The nanobody covered one face of a GntR family transcriptional regulator from Eubacteriales, taking in the N-terminus, parts of two helices and the loop between them. This surface is largely hydrophobic, with charged and polar side chains around its edge. All structures and binding outcomes here were computed, and no measured affinity supports them.

Target: MFSIDVSGREPIYIQIEKSIIKFINLGIYEENSPLPSVRSLAMELGINPNTVSKAYRDLEQQGVIYTIAGKGVFVNKTELESVHEKIASQIKAVVSDAKMAGMNKNDVVDIVNGVWRKSDD

Starting nanobody: EVQLVESGGGLVQAGDSLRLSCTASGRTSDIKAMAWFRQAPGKEREFVSVINPRLLRTDYADSVRGRFSISADSAKNTVYLQMNSLKPEDTAVYYCAVVNVVRTPDDNSPLPRLHWGQGTQVTVSS

Residues are numbered sequentially along each chain, not by an antibody scheme, and every swap was in the binder. Initially, CDR1 touched target I28, while CDR2 gathered around target L26 and formed salt bridges with target K22 and E30. CDR3 stretched across target F2, F23, Y29 and the segment from P34 to E44. This design served as the first lead.

The first variant combined R57→K in CDR2 with D106→T in CDR3 and was predicted to bind about as well as the current lead. K57 still packed against target L26 but lacked the arginine's hydrogen bond to the target N25 backbone. T106 kept a hydrogen bond to target S40 but, being uncharged, lost the salt bridge with target R39. Neither lost interaction appeared essential, and the lead was retained.

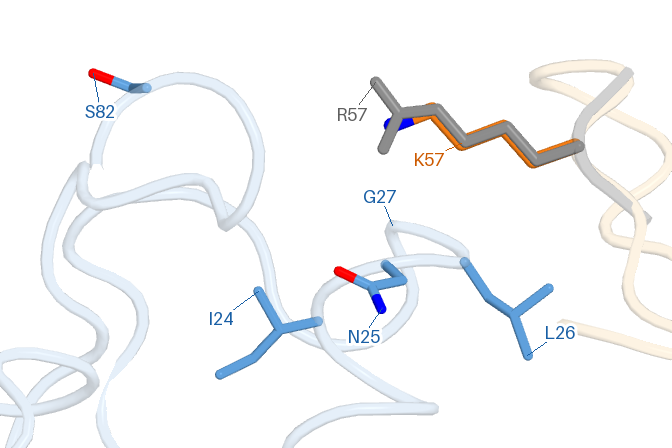
R57→K beside target N25 and L26, with the old side chain in gray, the new one in orange and target residues in blue. These views use one predicted model apiece and draw its polar contacts as dashes; the text counts only contacts that most of the models share.

Relative to the current lead, S109→G in CDR3 probably left binding unchanged in the models. Serine had rested on target P36 and hydrogen-bonded to the target S37 backbone, whereas glycine only grazed target L35 and P36. The serine side chain seemed dispensable, but its removal was not adopted.

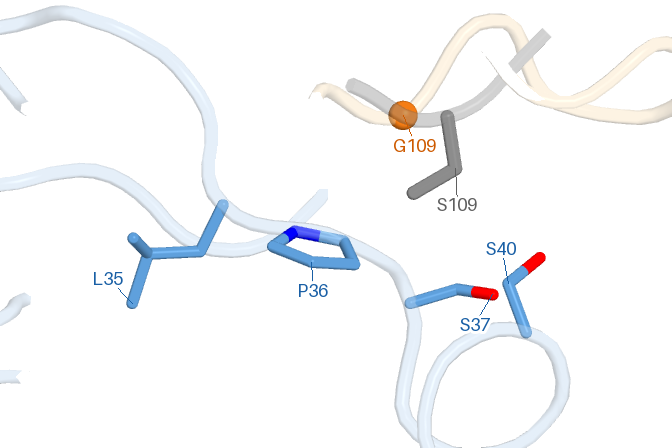
S109→G near target L35, P36, S37 and S40.

With V99→I and S109→G together in CDR3, predicted binding was preserved. V99 had packed on target M1, while the longer isoleucine merely brushed target I28. G109 again made little contact, but binder D107 gained a hydrogen bond to the target S37 backbone, possibly compensating. Neither swap was kept.

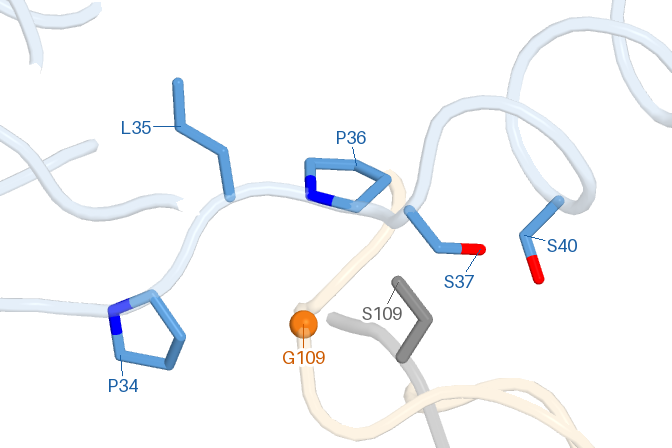
S109→G from the double variant, near target P34 to S37 and S40.

Computed binding after P110→W in CDR3 was about the same. Proline had lain against target P34 and L35. Tryptophan retained the former contact and added a hydrogen bond through its backbone to target Y29, while binder S109 lost its bond to the target S37 backbone. The large ring was accommodated without evident benefit and was not carried forward.

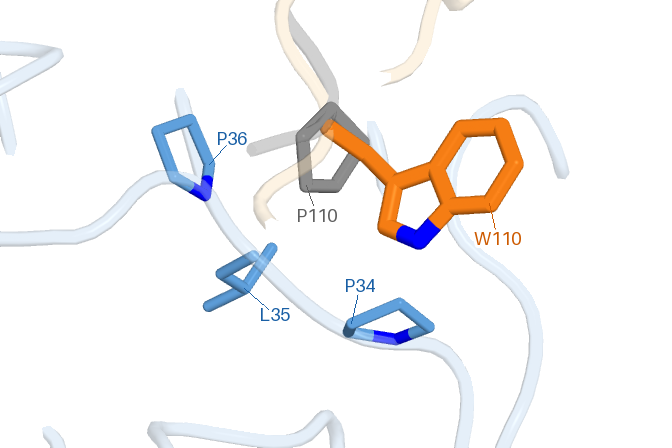
P110→W beside target P34, L35 and P36.

Pairing S29→G in CDR1 with N100→S in CDR3 improved predicted binding over the current lead. Neither position touched the target consistently before or after. Elsewhere, binder P110 gained packing on target P36 and L111 on target L41, although S109 and P112 lost contact with target P36 and Y29, respectively. Smaller residues may have let the loops settle differently, but the contacts gave no clear explanation. Both swaps entered the new lead.

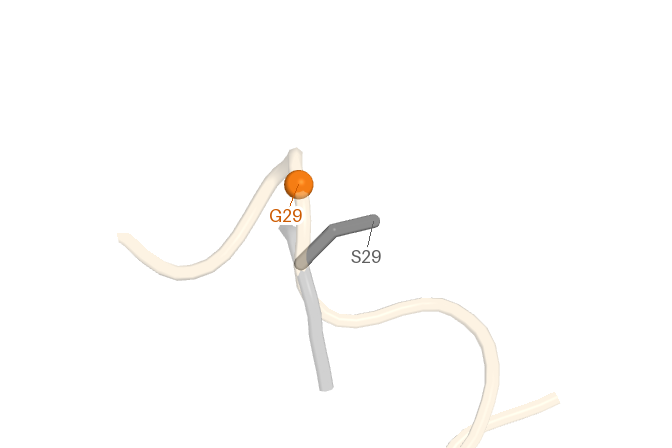
S29→G, with no target residue close enough to be drawn.

The D30→S variant was built from this lead and was predicted to be neither a stronger nor a weaker binder. This CDR1 position had no steady target contact with either side chain, so its negative charge probably mattered little. D30 was retained.

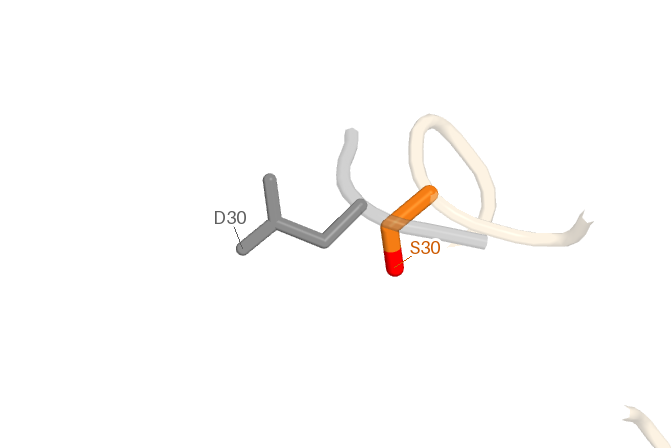
D30→S, with no target residue within drawing range.

Against the current lead, S109→H with L114→R, both in CDR3, was expected to bind far worse. Histidine traded the serine's hydrogen bond to the target S37 backbone for packing on target P36, S37 and S40. R114 lay on target M1 as leucine had, while binder L111 lost target L41. Crowding by the ring or a charge beside methionine could have been responsible, and both swaps were dropped.

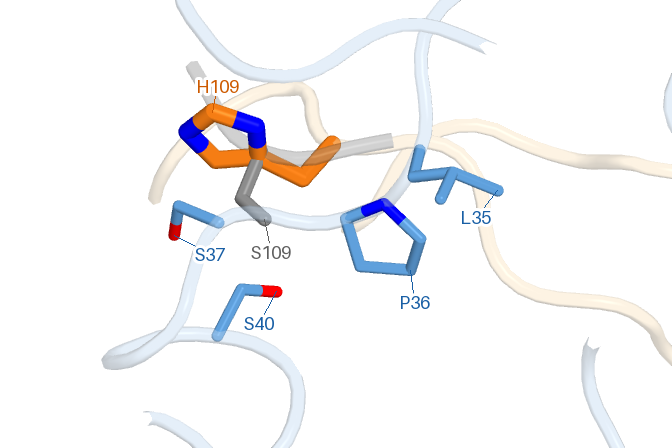
S109→H beside target L35, P36, S37 and S40.

Modelled binding under T104→W in CDR3 was impaired, and the swap was rejected. Threonine had only skimmed target S40, and tryptophan made similarly marginal contact with target S40 and E44. A large aromatic group may have been poorly suited to this polar edge, though such faint contacts did not explain the loss.

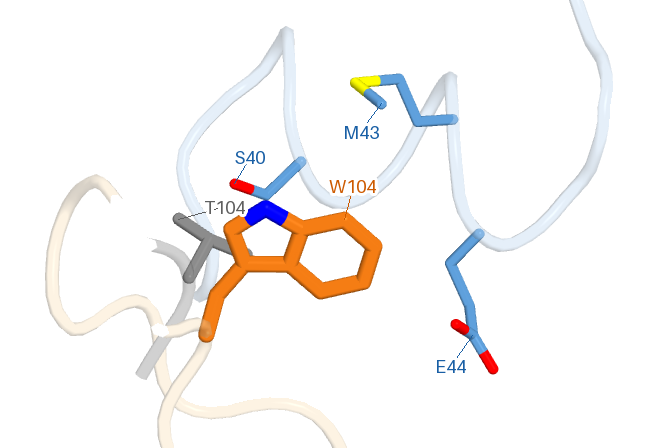
T104→W near target S40, M43 and E44.

After L111→I and L114→S in CDR3, predicted binding was essentially the same. Isoleucine kept the leucine's packing on target P36 and E44 but touched target S40 in place of L41. S114 gave up most of the contact with target M1. A similar aliphatic residue thus seemed adequate at 111, and packing at 114 optional. The lead did not change.

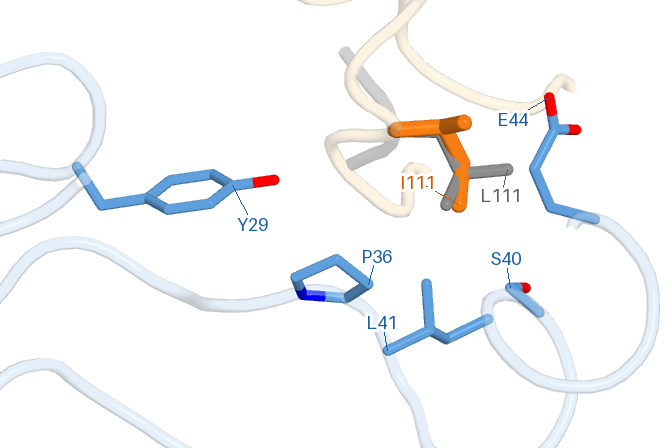
L111→I among target P36, S40, L41 and E44.

With K32→W in CDR1 and R103→M in CDR3, computed binding deteriorated sharply. W32 packed on target I28 as lysine had, and M103 lost the arginine's faint contact with target P34. The binder shifted, separating A33 from target I28 and breaking the hydrogen bonds from D107 to target S40 and from S109 to the target S37 backbone. Added bulk or lost positive charge may have contributed, and the pair was discarded.

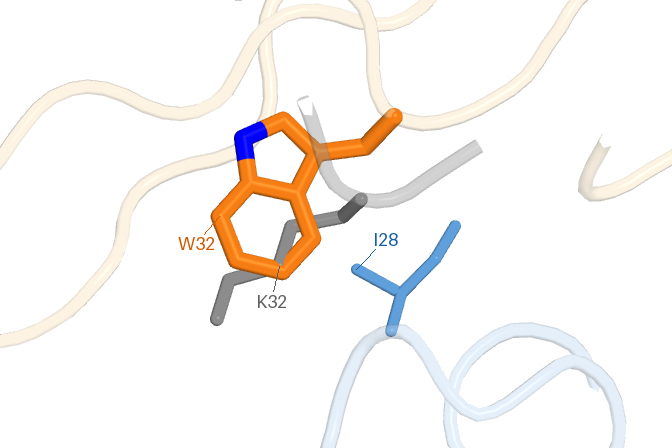
K32→W beside target I28.

The variant carrying A33→L in CDR1 and L111→Y in CDR3 was predicted to be a weaker binder than the current lead. L33 added target L26 to the alanine's contact with target I28. Y111 kept target L41 and E44 but exchanged target P36 for F2, and binder P110 also left target P36. The larger side chains may have displaced CDR3 despite making new contacts. Neither was kept.

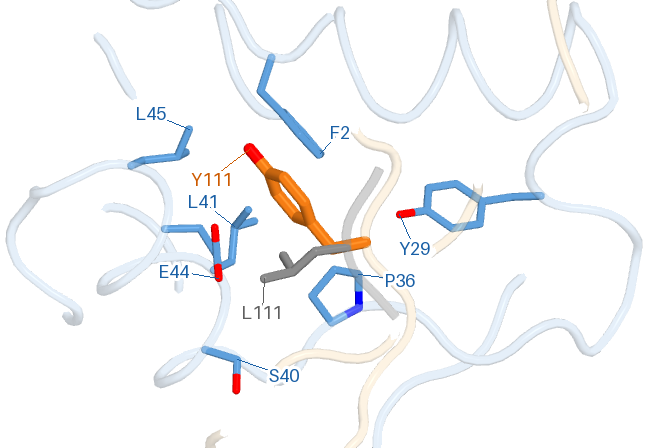
L111→Y among target F2, P36, L41 and E44.

Relative to the current lead, N52→V with D59→Y in CDR2 was expected to bind much worse. Valine packed on target L26 but could not reproduce the asparagine's hydrogen bond to that residue's backbone. D59 had been only loosely in touch with target K22 and L26, and tyrosine settled on the latter. The pose moved, and binder A33 and R57 lost their packing on target I28 and L26, respectively. Polar side chains may have helped to position CDR2, and both originals were retained.

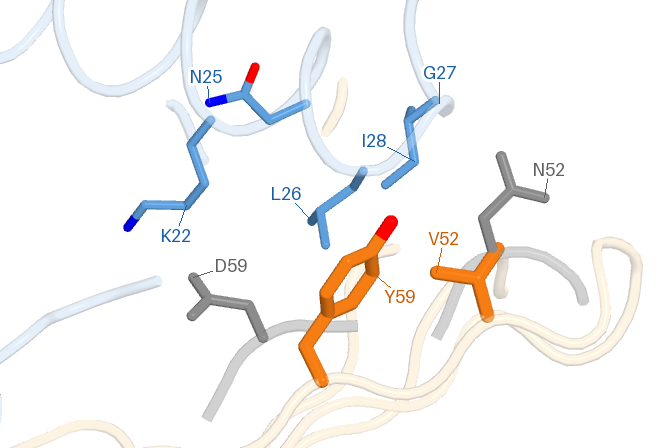
N52→V and D59→Y near target K22, N25, L26 and I28.

Under A33→W in CDR1 and L111→N in CDR3, predicted binding was severely impaired. No reliable binding geometry emerged, so new contacts could not be assigned. Tryptophan may not have fitted where alanine met target I28, and asparagine was a polar substitute for a leucine lying on target P36, L41 and E44. Both swaps were abandoned.

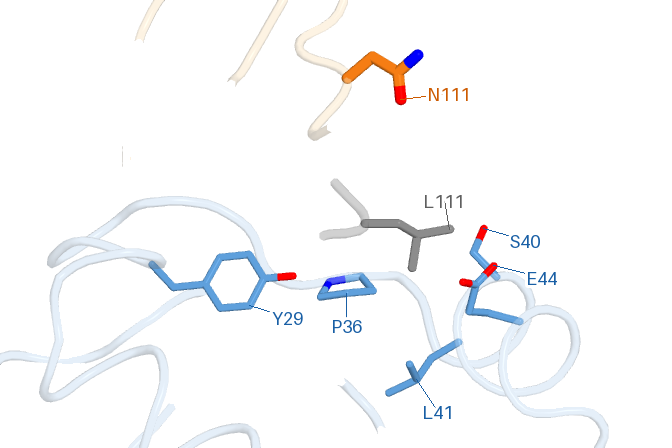
L111→N laid onto the earlier design's pose, near target P36, L41 and E44.

Computed binding after P112→V in CDR3 was stronger. Proline had packed on target F2 and F23, whereas valine packed on target F23 and Y29. Binder framework residue F37 picked up target F2, and S109 gained packing on target P36 and a hydrogen bond to target S37, although L114 lost target M1. Valine probably suited this aromatic patch by staying compact and hydrophobic while freeing the backbone from the proline ring. This variant became the lead.

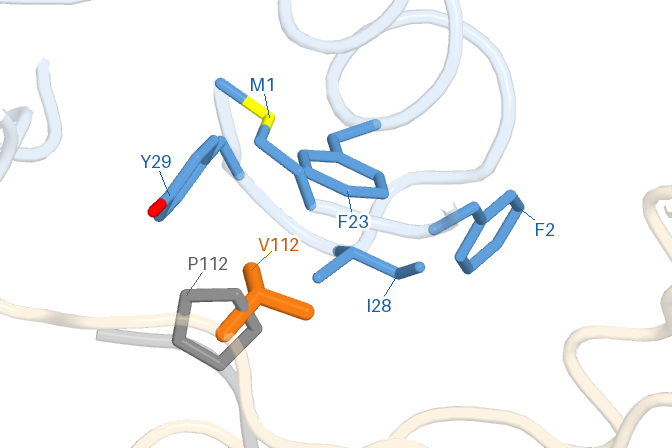
P112→V among target F2, F23, I28 and Y29.

With P110→I in CDR3, predicted binding fell below that of the current lead. Isoleucine kept the proline's contacts with target Y29 and P34 and added a backbone hydrogen bond to the latter, but lost target L35 and P36. Binder S109 also lost target P36 and its bond to the target S37 backbone, and D106 its salt bridge with target R39. Since tryptophan had been tolerated in an earlier lead, the cost may have reflected β-branching or the altered loop around it. Proline was retained.

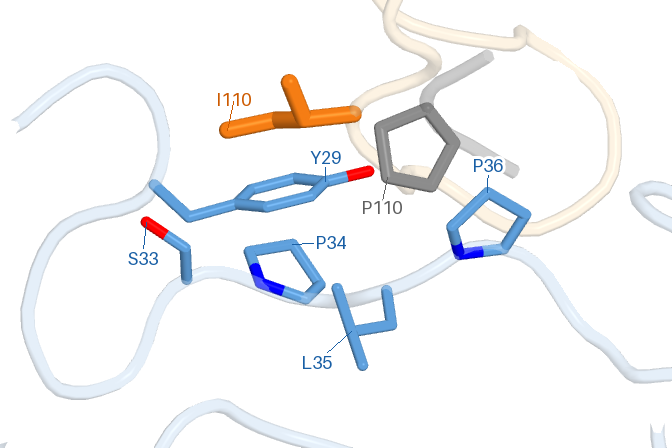
P110→I beside target Y29, P34, L35 and P36.

The L111→F and V112→R variant, with both swaps in CDR3, was predicted to be a far weaker binder than the current lead. F111 kept target P36 and E44 but lost target L41. R112 still packed on target F23 and Y29, adding a hydrogen bond to Y29 and a salt bridge with target E44. However, binder P110 lost its backbone bond to target Y29, and S109 lost target P36 and S40. Extra bulk or a charge in the aromatic patch may have outweighed the new bonds, and neither swap was adopted.

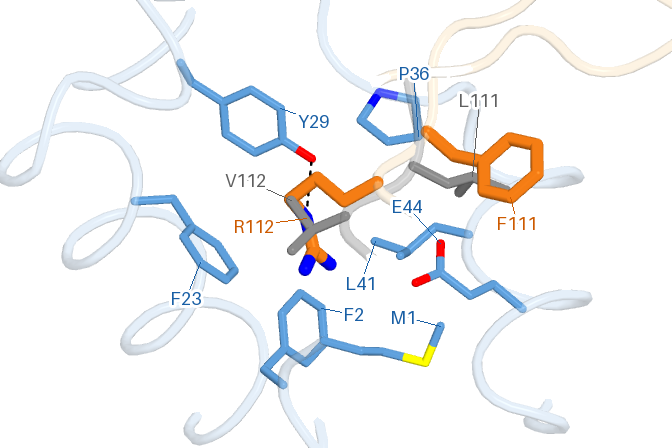
L111→F and V112→R among target F23, Y29, P36, L41 and E44.

The best design overall carried S29→G, N100→S and P112→V. It had a confidently modelled interface and was predicted to bind far better than the starting nanobody.

Final nanobody: EVQLVESGGGLVQAGDSLRLSCTASGRTGDIKAMAWFRQAPGKEREFVSVINPRLLRTDYADSVRGRFSISADSAKNTVYLQMNSLKPEDTAVYYCAVVSVVRTPDDNSPLVRLHWGQGTQVTVSS

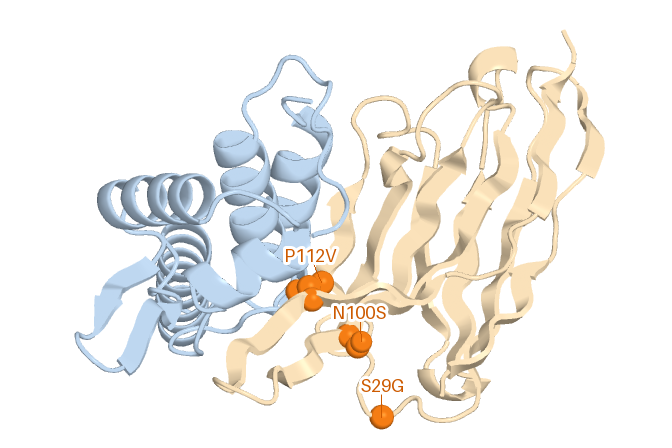
The final complex, with the target in pale blue, the binder in pale orange and side chains differing from the start as orange spheres.

Overall, the predictions favored compact, nonpolar CDR3 side chains on the target's hydrophobic surface: proline at 110 against target Y29 and P34 to P36, leucine or isoleucine at 111 near target P36, and valine at 112 on target F23 and Y29. Binder F37 and F47 covered target F2. The preferred design kept a small A33 on target I28, N52 bonded to the target L26 backbone, and polar D107 and S109 at target S37 and S40, although glycine was tolerated at 109. Salt bridges from binder R54, R57, D59, D106 and R113 to target E30, E81, K22, R39 and E44, respectively, lined the edge, but not all appeared necessary. Away from the contact surface, G29 and S100 were favored as a pair.

The predictions argued against tryptophan at 104 and isoleucine at 110. They also disfavored variants with larger residues at 32, 33 or 109, aromatic or polar residues at 111, arginine at 112 or 114, or hydrophobic replacements at 52, 59 or 103, although these came only in pairs and could not be blamed individually.